# Mutating a minibinder against a ParB/Sulfiredoxin domain-containing protein

The target is a ParB/Sulfiredoxin domain-containing protein from Gammaproteobacteria.

Target sequence: MSPQDLKPNEEVIPERVEWLQQKVLHEQIWRVPITVDRLSGSIMDGHHRHLVACRLGLAKVPCILLDYDEVEFISTHPSRALTPKCVIEHAQAGQRLPAKSTRHQFVRPLPNCNISLKLLIDNSYQLDYHALRI

Starting binder: NLPKELERVLREYAKKLPKGSKIELDYFRLRYEENGKEKTKYALAVDVNGKVFEAEVEEGSEAAIEFLRAVKEYLESLASQ

Predicted starting complex, target first:
């Protein structure tokens, strides 16, 4: 997906963005995909990675598309009991909750993608995600 | 190709495992061009009742063959209990 197709719903911690950007630039590899709500494009996990992708001008960023029934959602907001609907509405409205307002726990291990940064910049690749549950 | 072989093996052994067993496969497939040649890489995870196998392998590589063998051997050991 293009970074522009993703919809953030949380503020980021600037120090973490800087650390992550330096790590990605040093390693030249994108290791961890961003998890995204399939229907809305709202980010589940990866707000800091999303901002890094935007800053680096990546043509595409590796994503895993999920539905909220596959995810344990936990509101960590100090004064509100957030729901996935509320989070999606913020994303769609271009509004951001305070950093660390939500936590998403995935029931199954998700693979690291380990894609060369050059390929993400050059847009000279095809990336697909697939899942099978028996 | 590796994901199709994995799916075939996982579905075959799912019939032989205890009721309520959970088998999951997730993977990225990256297709790209290198020196004018089309190449395919996978980043895969297989989870069998909490036992996780992960790999990053090129299509047709020795590592891809070894990954499939490791998953199959584990499934065989479970089915023989």
């Amino acid at each position: 997906m293009s970074p522009q197709d993703l919809k953030p719903n949380e503020e980021v911690i600037p120090e973490r963005v800087e650390w992550l950007q330096q790590k990605v630039l040093h390693e030249q590899i994108w290791r961890v995909p961003i998890t995204v709500d399939r229907l809305s494009g709202s980010i589940m996990d990866g707000h800091h990675r999303h901002l890094v992708a935007c800053r680096l001008g990546l043509a595409k960023v590796p994503c895993i598309l999920l539905d909220y029934d596959e995810v344990e959602f936990i509101s960590t907001h100090p004064s509100r009991a957030l729901t996935p609907k509320c989070v999606i509405e913020h994303a769609q409205a271009g509004q951001r909750l305070p950093a660390k307002s939500t936590r998403h726990q995935f029931v199954r291990p998700l693979p690291n993608c380990n894609i060369s940064l050059k390929l993400l910049i050059d847009n000279s690749y095809q990336l697909d995600y697939h899942a099978l549950r028996i | 190709n590796l994901p199709k072989e994995l799916e075939r093996v996982l579905r075959e052994y799912a019939k032989k495992l205890p009721k309520g067993s959970k088998i999951e496969l997730d993977y990225f497939r990256l297709r790209y061009e290198e020196n004018g040649k089309e190449k395919t890489k996978y980043a895969l995870a297989v989870d069998v009742n909490g036992k996780v196998f992960e790999a990053e392998v090129e299509e047709g590589s020795e590592a891809a063959i070894e990954f499939l063998r490791a998953v199959k051997e584990y499934l065989e050991s479970l089915a023989s209990q």

None of these binders was made or tested; every structure and binding effect is a prediction.

## Arg31 to Ile and Ala45 to Val

What do hydrophobic replacements in the binder's first and second strands do?

Result: The variant ranks far better and becomes the working design. Ile31 keeps the backbone hydrogen bond to target Gln126. Ala45 only grazed target Pro111, whereas Val45 rests against target Asn114. Both new residues suit strands, which may help, but the binder also shifts, so neither can take the credit alone.

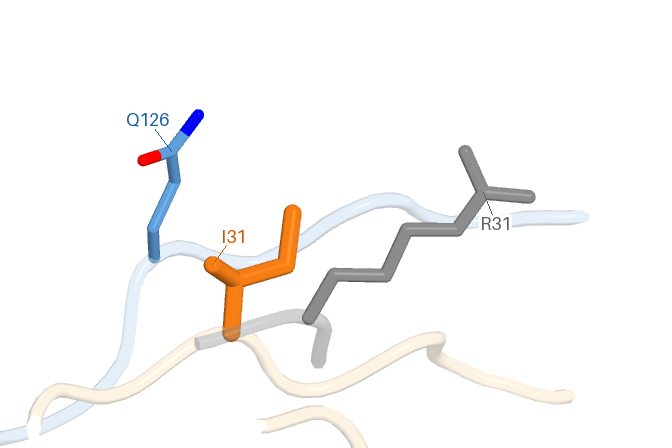
Arg31 to Ile near target Gln126, with the old binder overlaid on the new pose; old side chains are gray, new ones orange and target residues blue. In every panel, a dashed line is a polar contact in that particular model; the text goes by what most predictions agree on, which may be fewer bonds.

## Glu7 to Lys

Does reversing a charge in the binder's first helix matter?

Result: The ranking is essentially unchanged, and Glu7 stays. Either side chain lies against target Leu132, a contact that probably depends little on charge.

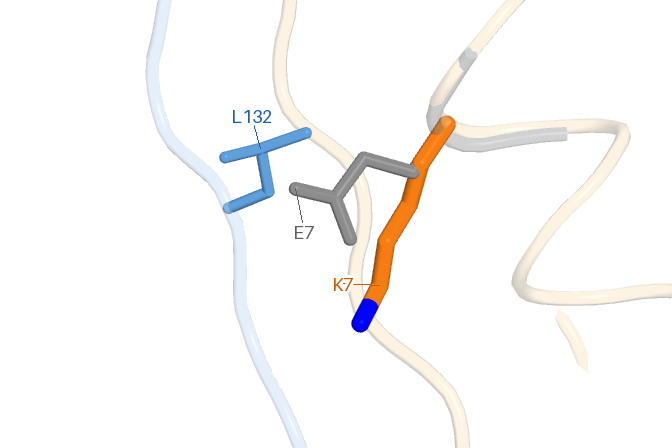
Glu7 to Lys beside target Leu132.

## Arg29 to Lys and Lys41 to Trp

How do a shorter basic residue in the first strand and an aromatic in the second fare?

Result: The modelled interaction gets stronger, and both mutations are kept. Lys29 loses arginine's salt bridge to target Asp128 but retains the backbone bond. Position 41 trades a hydrogen bond with target Tyr125 for packing on target Cys113. The pose shifts, and binder Asp26 forms a salt bridge with target Arg108, so the gain may be partly indirect.

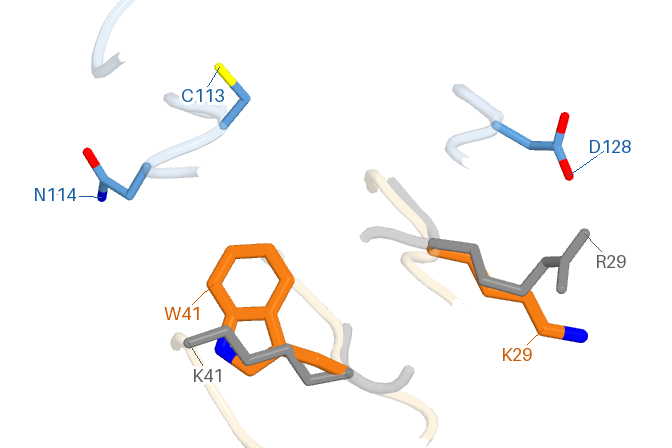
Arg29 to Lys and Lys41 to Trp near target Cys113, Asn114 and Asp128, with the old binder overlaid on the new pose.

## Phe28 to Leu and Tyr32 to Ile

What happens when two first-strand aromatics become aliphatic?

Result: This variant ranks worse and is dropped. Binder Phe28 fills a largely hydrophobic pocket. Leu28 still touches target Pro111, Cys113, Leu127 and Tyr129 but no longer reaches Pro33, Ile64 or Asn112. Ile32 keeps the contact with target Leu119, making an underfilled pocket the likelier cause.

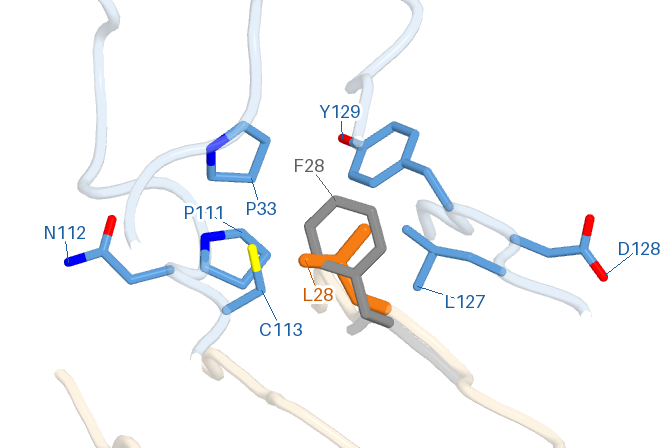
Phe28 to Leu among target Pro33, Pro111, Cys113, Leu127 and Tyr129.

## Glu7 to Trp and Leu25 to His

How does target Leu132 respond to rings at these helix and strand positions?

Result: The pair is computed to be unfavorable and is discarded. Trp7 touches Leu132 as glutamate did, while His25 keeps the backbone bond to it but loses leucine's packing. Binder Arg11 and Ile23 also come off target Ile134, suggesting a poorer hydrophobic fit here.

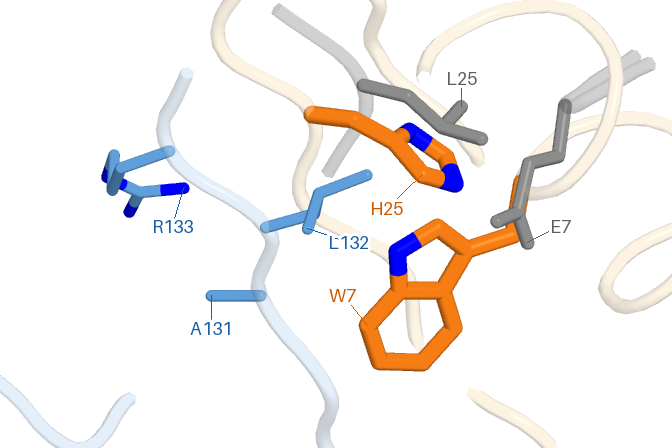
Leu25 to His and Glu7 to Trp near target Ala131, Leu132 and Arg133.

## Ala43 to Val

What does a branched side chain do at this second-strand position?

Result: The modelled interaction gets much weaker, so Ala43 stays. Alanine only brushed target Pro111 and Asn112. Valine meets target Cys113, but binder Asp26 loses packing on target Arg108, and binder Val45 on target Pro109. Branching so near the backbone may nudge this target loop away.

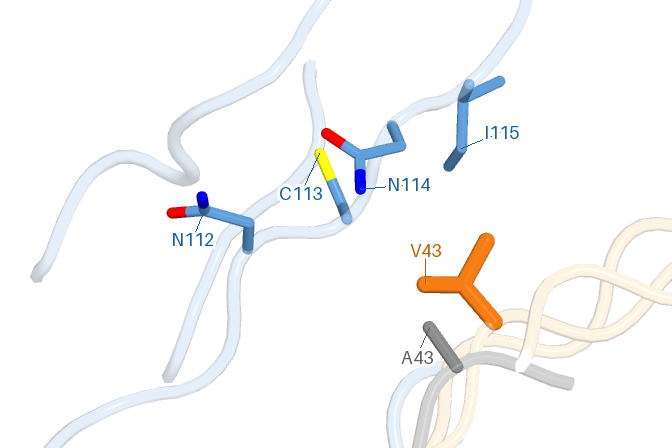
Ala43 to Val beside target Asn112, Cys113, Asn114 and Ile115.

## Glu24 to Ser

What follows from shortening this acidic first-strand residue?

Result: The variant ranks far better and becomes the working design. Glu24 lay against target Arg108 and formed a salt bridge with target Arg133; serine hardly reaches either. Binder Asp47 gains contact with target Pro109. A smaller residue may let the surfaces settle together, though the contacts do not fully explain so large a gain.

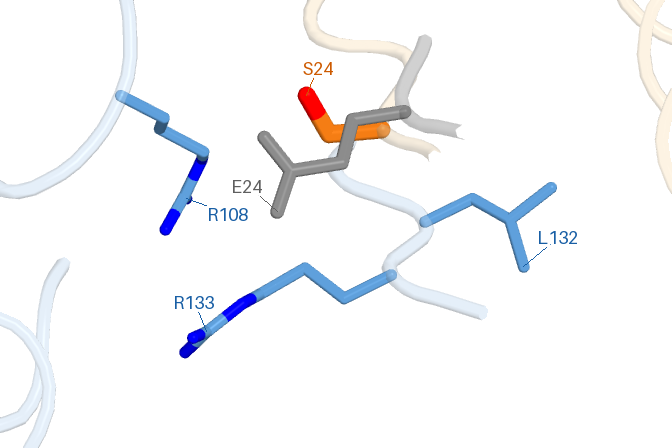
Glu24 to Ser near target Arg108, Leu132 and Arg133.

## Leu10 to Arg and Glu56 to Pro

How do a charge in the first helix and a proline in the third strand fare?

Result: They are computed to be strongly unfavorable and are dropped. Arg10 packs on target Ile134, which leucine only grazed, while binder Arg11 loses that contact. Pro56 gives up glutamate's hydrogen bond and packing with target Asn114. Proline may also distort the strand, but either mutation could be responsible.

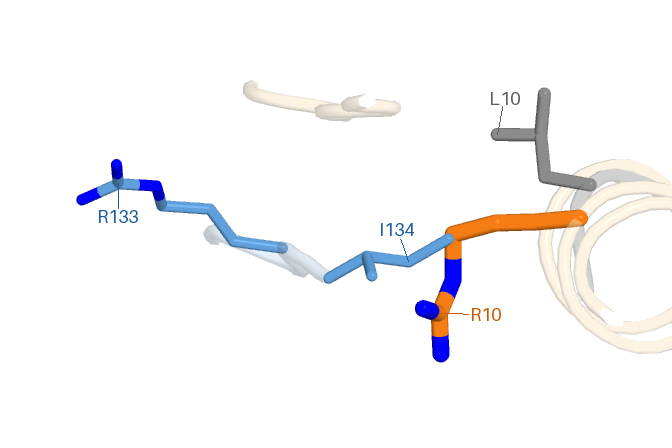
Leu10 to Arg near target Arg133 and Ile134.

## Lys37 to Arg and Ala43 to Asn

What do these two polar replacements in the second strand do?

Result: The variant ranks better, and both are carried forward. Neither residue at position 37 holds a steady target contact. Asn43 reaches further than alanine, packing on target Asn112 and Cys113 and hydrogen bonding to the Cys113 backbone. An amide suits exposed loop backbone, so Asn43 is the likelier contributor.

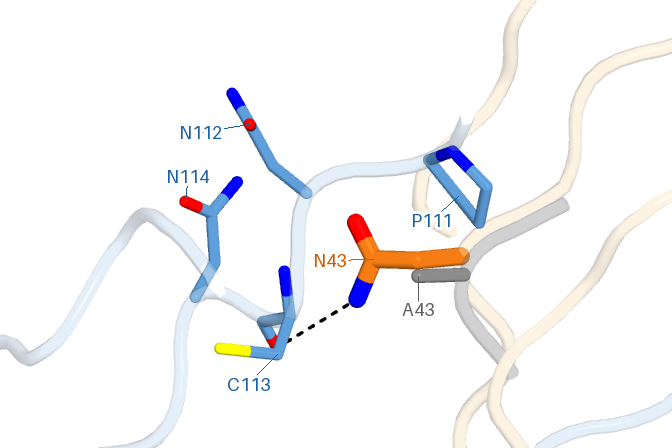
Ala43 to Asn beside target Pro111, Asn112, Cys113 and Asn114.

## Glu7 to Tyr and Tyr27 to Arg

What if the first helix gains a tyrosine and the first strand loses one?

Result: The modelled interaction gets much weaker, and neither is kept. Position 7 switches from target Leu132 to His130. Arg27 retains tyrosine's contacts with His130 and adds a salt bridge to target Asp128. However, binder Asp26 loses packing on target Arg108 and Ala131, and binder Arg11 leaves target Ile134, which may outweigh the new bridge.

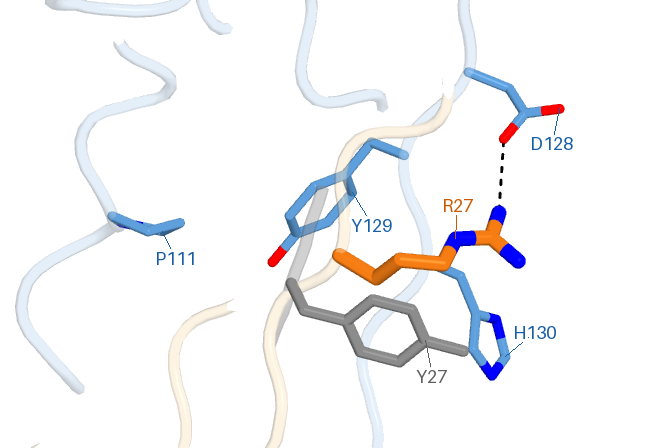
Tyr27 to Arg near target Pro111, Asp128, Tyr129 and His130.

## Ile23 to Val and Leu25 to Asp

How do a smaller and an acidic residue fare early in the first strand?

Result: This pair ranks far worse and is discarded. The backbone bonds to target Ile134 and Leu132 survive, but Val23 loses isoleucine's packing on Ile134. Asp25 puts a charge near these hydrophobic residues, which is plausibly costly.

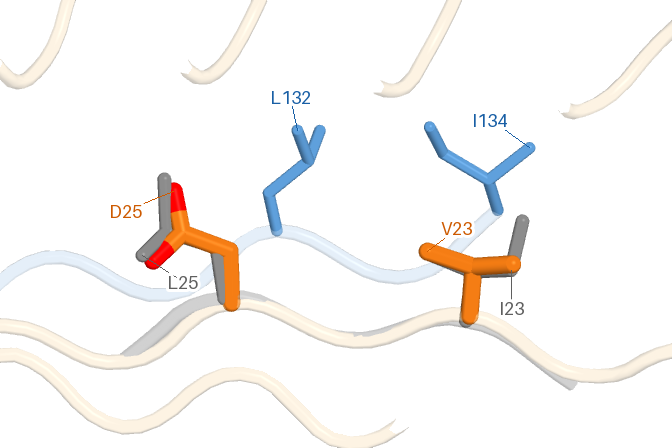
Ile23 to Val and Leu25 to Asp beside target Leu132 and Ile134, with the old binder overlaid on the new pose.

## Arg11 to Tyr and Ser24 to Ala

What do a helix aromatic and a strand alanine change?

Result: The pair is computed to be about neutral and is not kept. Tyr11 adds target Leu132 to arginine's contact with target Ile134, while binder Ile23 loses its packing on Ile134. Ala24, like serine, hardly touches the target, consistent with small size mattering more than the hydroxyl.

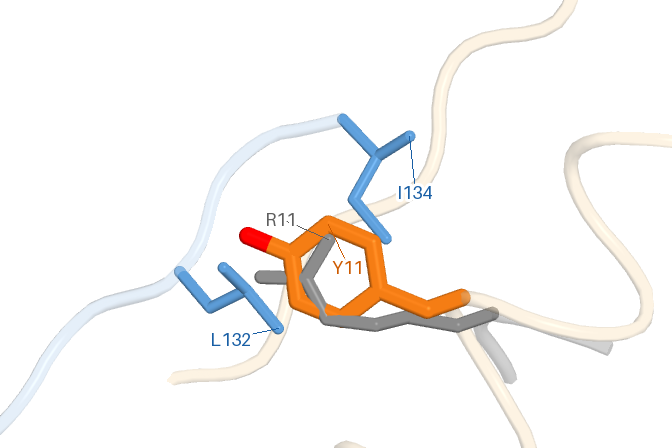
Arg11 to Tyr beside target Leu132 and Ile134.

## Asp26 to Ala and Leu30 to Tyr

What happens when the first strand loses an acid and gains a ring?

Result: The modelled interaction gets weaker, so the working design stands. Ala26 lacks aspartate's salt bridge to target Arg108 and hydrogen bond to target Tyr129. Tyr30 keeps leucine's contacts with target Ile115 and Leu127 but loses Tyr125. Either loss could matter.

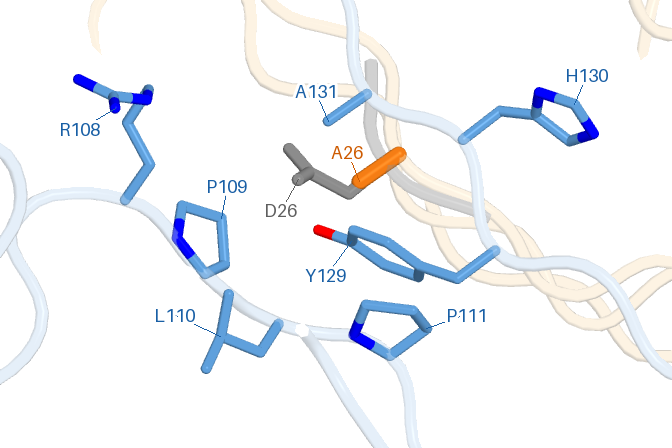
Asp26 to Ala near target Arg108, Pro111, Tyr129 and Ala131.

## Arg11 to Gly and Asn43 to Met

How do a helix glycine and a second-strand methionine fare?

Result: The ranking barely moves, and neither is adopted. Gly11 nearly loses target Ile134. Met43 packs on target Cys113 without asparagine's hydrogen bond or Asn112 contact. That bond seems dispensable, and methionine's tolerance suggests that valine's problem was branching rather than size.

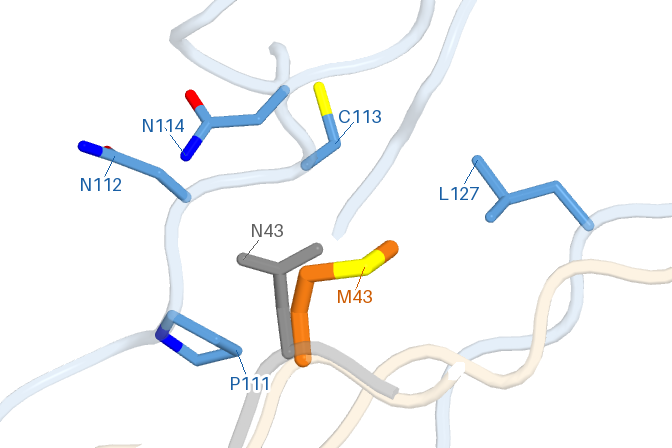
Asn43 to Met near target Pro111, Asn112, Cys113 and Leu127.

## Asp26 to His and Leu30 to Tyr

What does histidine do at position 26 alongside Tyr30?

Result: The variant ranks far worse and is dropped. His26 still hydrogen bonds to target Tyr129 but loses the Arg108 salt bridge, and Tyr30 again misses target Tyr125. Since the alanine version also carried Tyr30, histidine appears the poorer substitute, perhaps because its ring crowds the target loop.

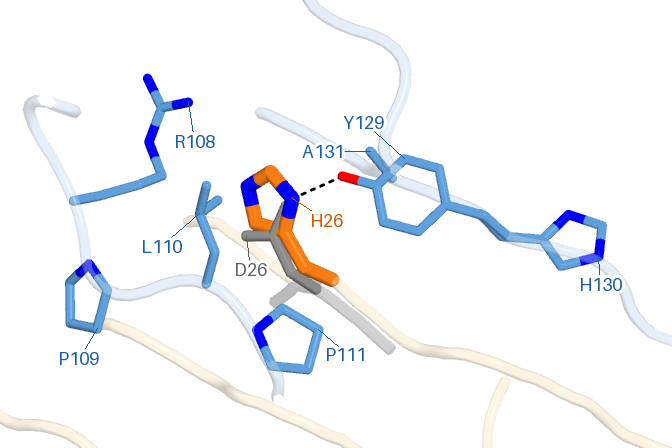
Asp26 to His near target Arg108, Leu110, Pro111 and Tyr129.

## Ile23 to Phe and Phe28 to Tyr

What do larger side chains do at these first-strand positions?

Result: The pair is computed to be strongly unfavorable and is discarded. Phe23 keeps isoleucine's contacts with target Ile134. Tyr28 hydrogen bonds to the backbone of target Cys63 but loses packing on Cys63 and Asn112. The hydroxyl may fit the pocket poorly, though Phe23 could share the blame.

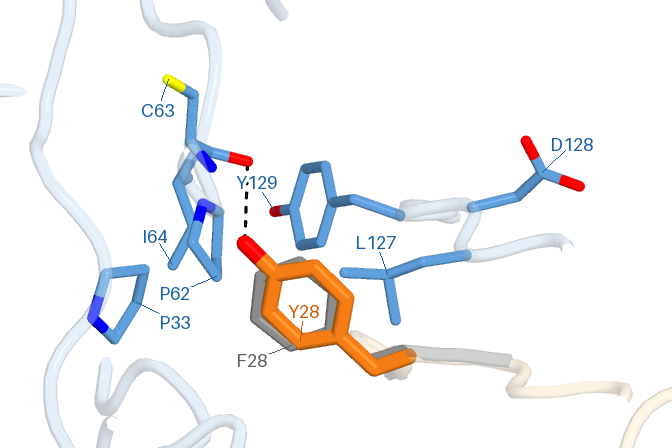
Phe28 to Tyr among target Pro33, Cys63, Ile64, Leu127 and Tyr129.

## Tyr27 to His and Glu56 to Arg

How do a smaller first-strand ring and a third-strand charge reversal fare?

Result: The modelled interaction is about as strong as before, and the working design stays. His27 preserves tyrosine's backbone bond and packing with target His130. Arg56 still packs on target Asn114 and now hydrogen bonds to its backbone, so either charge seems acceptable.

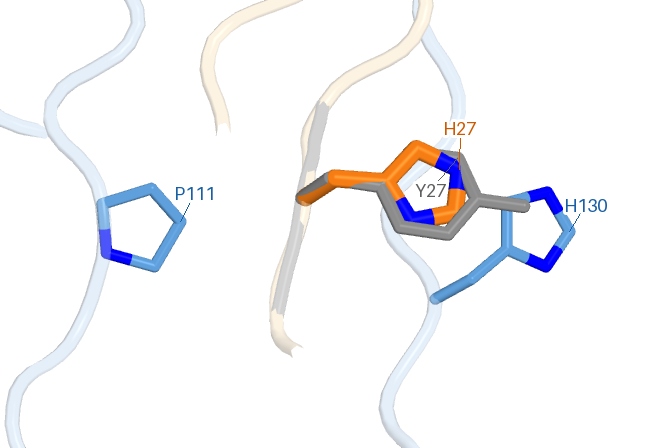
Tyr27 to His near target Pro111 and His130.

## Tyr27 to Lys and Tyr32 to Phe

What follows from replacing both first-strand tyrosines?

Result: The variant ranks far worse and is dropped. Tyr27 lay against target His130, and Tyr32 against target Leu119 and Tyr125. The new complex cannot be placed reliably, so no contacts explain the decline.

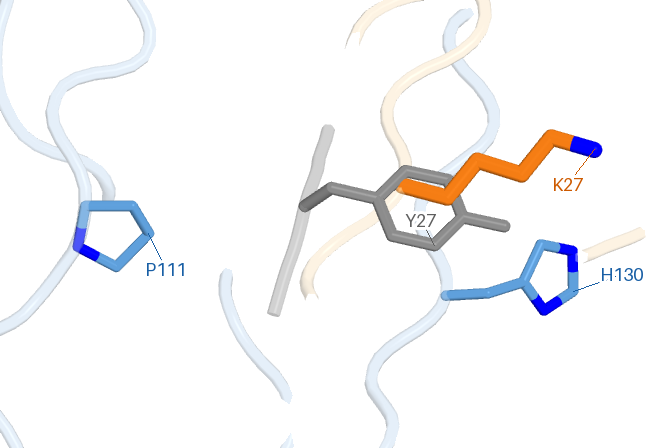
Tyr27 to Lys near target Pro111 and His130.

## What the predictions favor

The best design ranks far better than the start and has a confidently predicted interface. It carries Ser24, Lys29, Ile31, Arg37, Trp41, Asn43 and Val45.

Final binder: NLPKELERVLREYAKKLPKGSKISLDYFKLIYEENGREKTWYNLVVDVNGKVFEAEVEEGSEAAIEFLRAVKEYLESLASQ

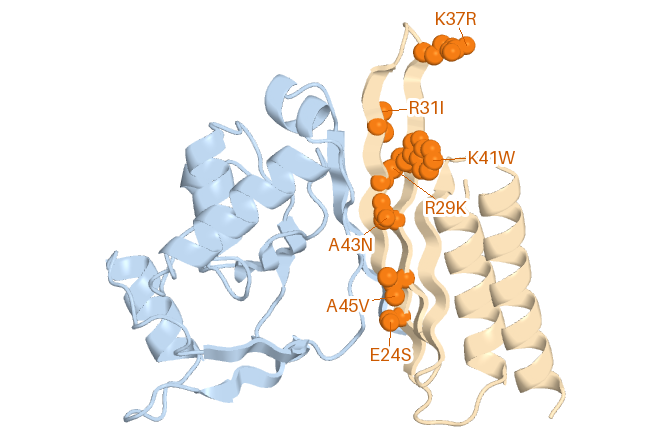
The final complex, with the target pale blue, the binder pale orange and mutated side chains as orange spheres.

The predictions favor a binder strand whose positions 23, 25, 27, 29 and 31 pair through backbone bonds with target Ile134, Leu132, His130, Asp128 and Gln126. Binder Phe28 fills the hydrophobic pocket, Leu30 covers target Ile115, Tyr125 and Leu127, Tyr32 rests on target Leu119 and Tyr125, and Asp26 engages target Arg108 and Tyr129.

Elsewhere on the binder, they favor a small residue at 24, aliphatic residues at 23 and 25, and a ring at 27. Asn43 and Val45 suit the target loop around Pro111, with a long polar residue at 56 reaching target Asn114. Position 11 appears tolerant.

The clearest thing to avoid is valine at 43. Resizing Phe28, replacing Asp26 or Leu30, polar residues at 25, arginine or lysine at 27 and proline at 56 also look unfavorable, although each appeared only alongside another mutation.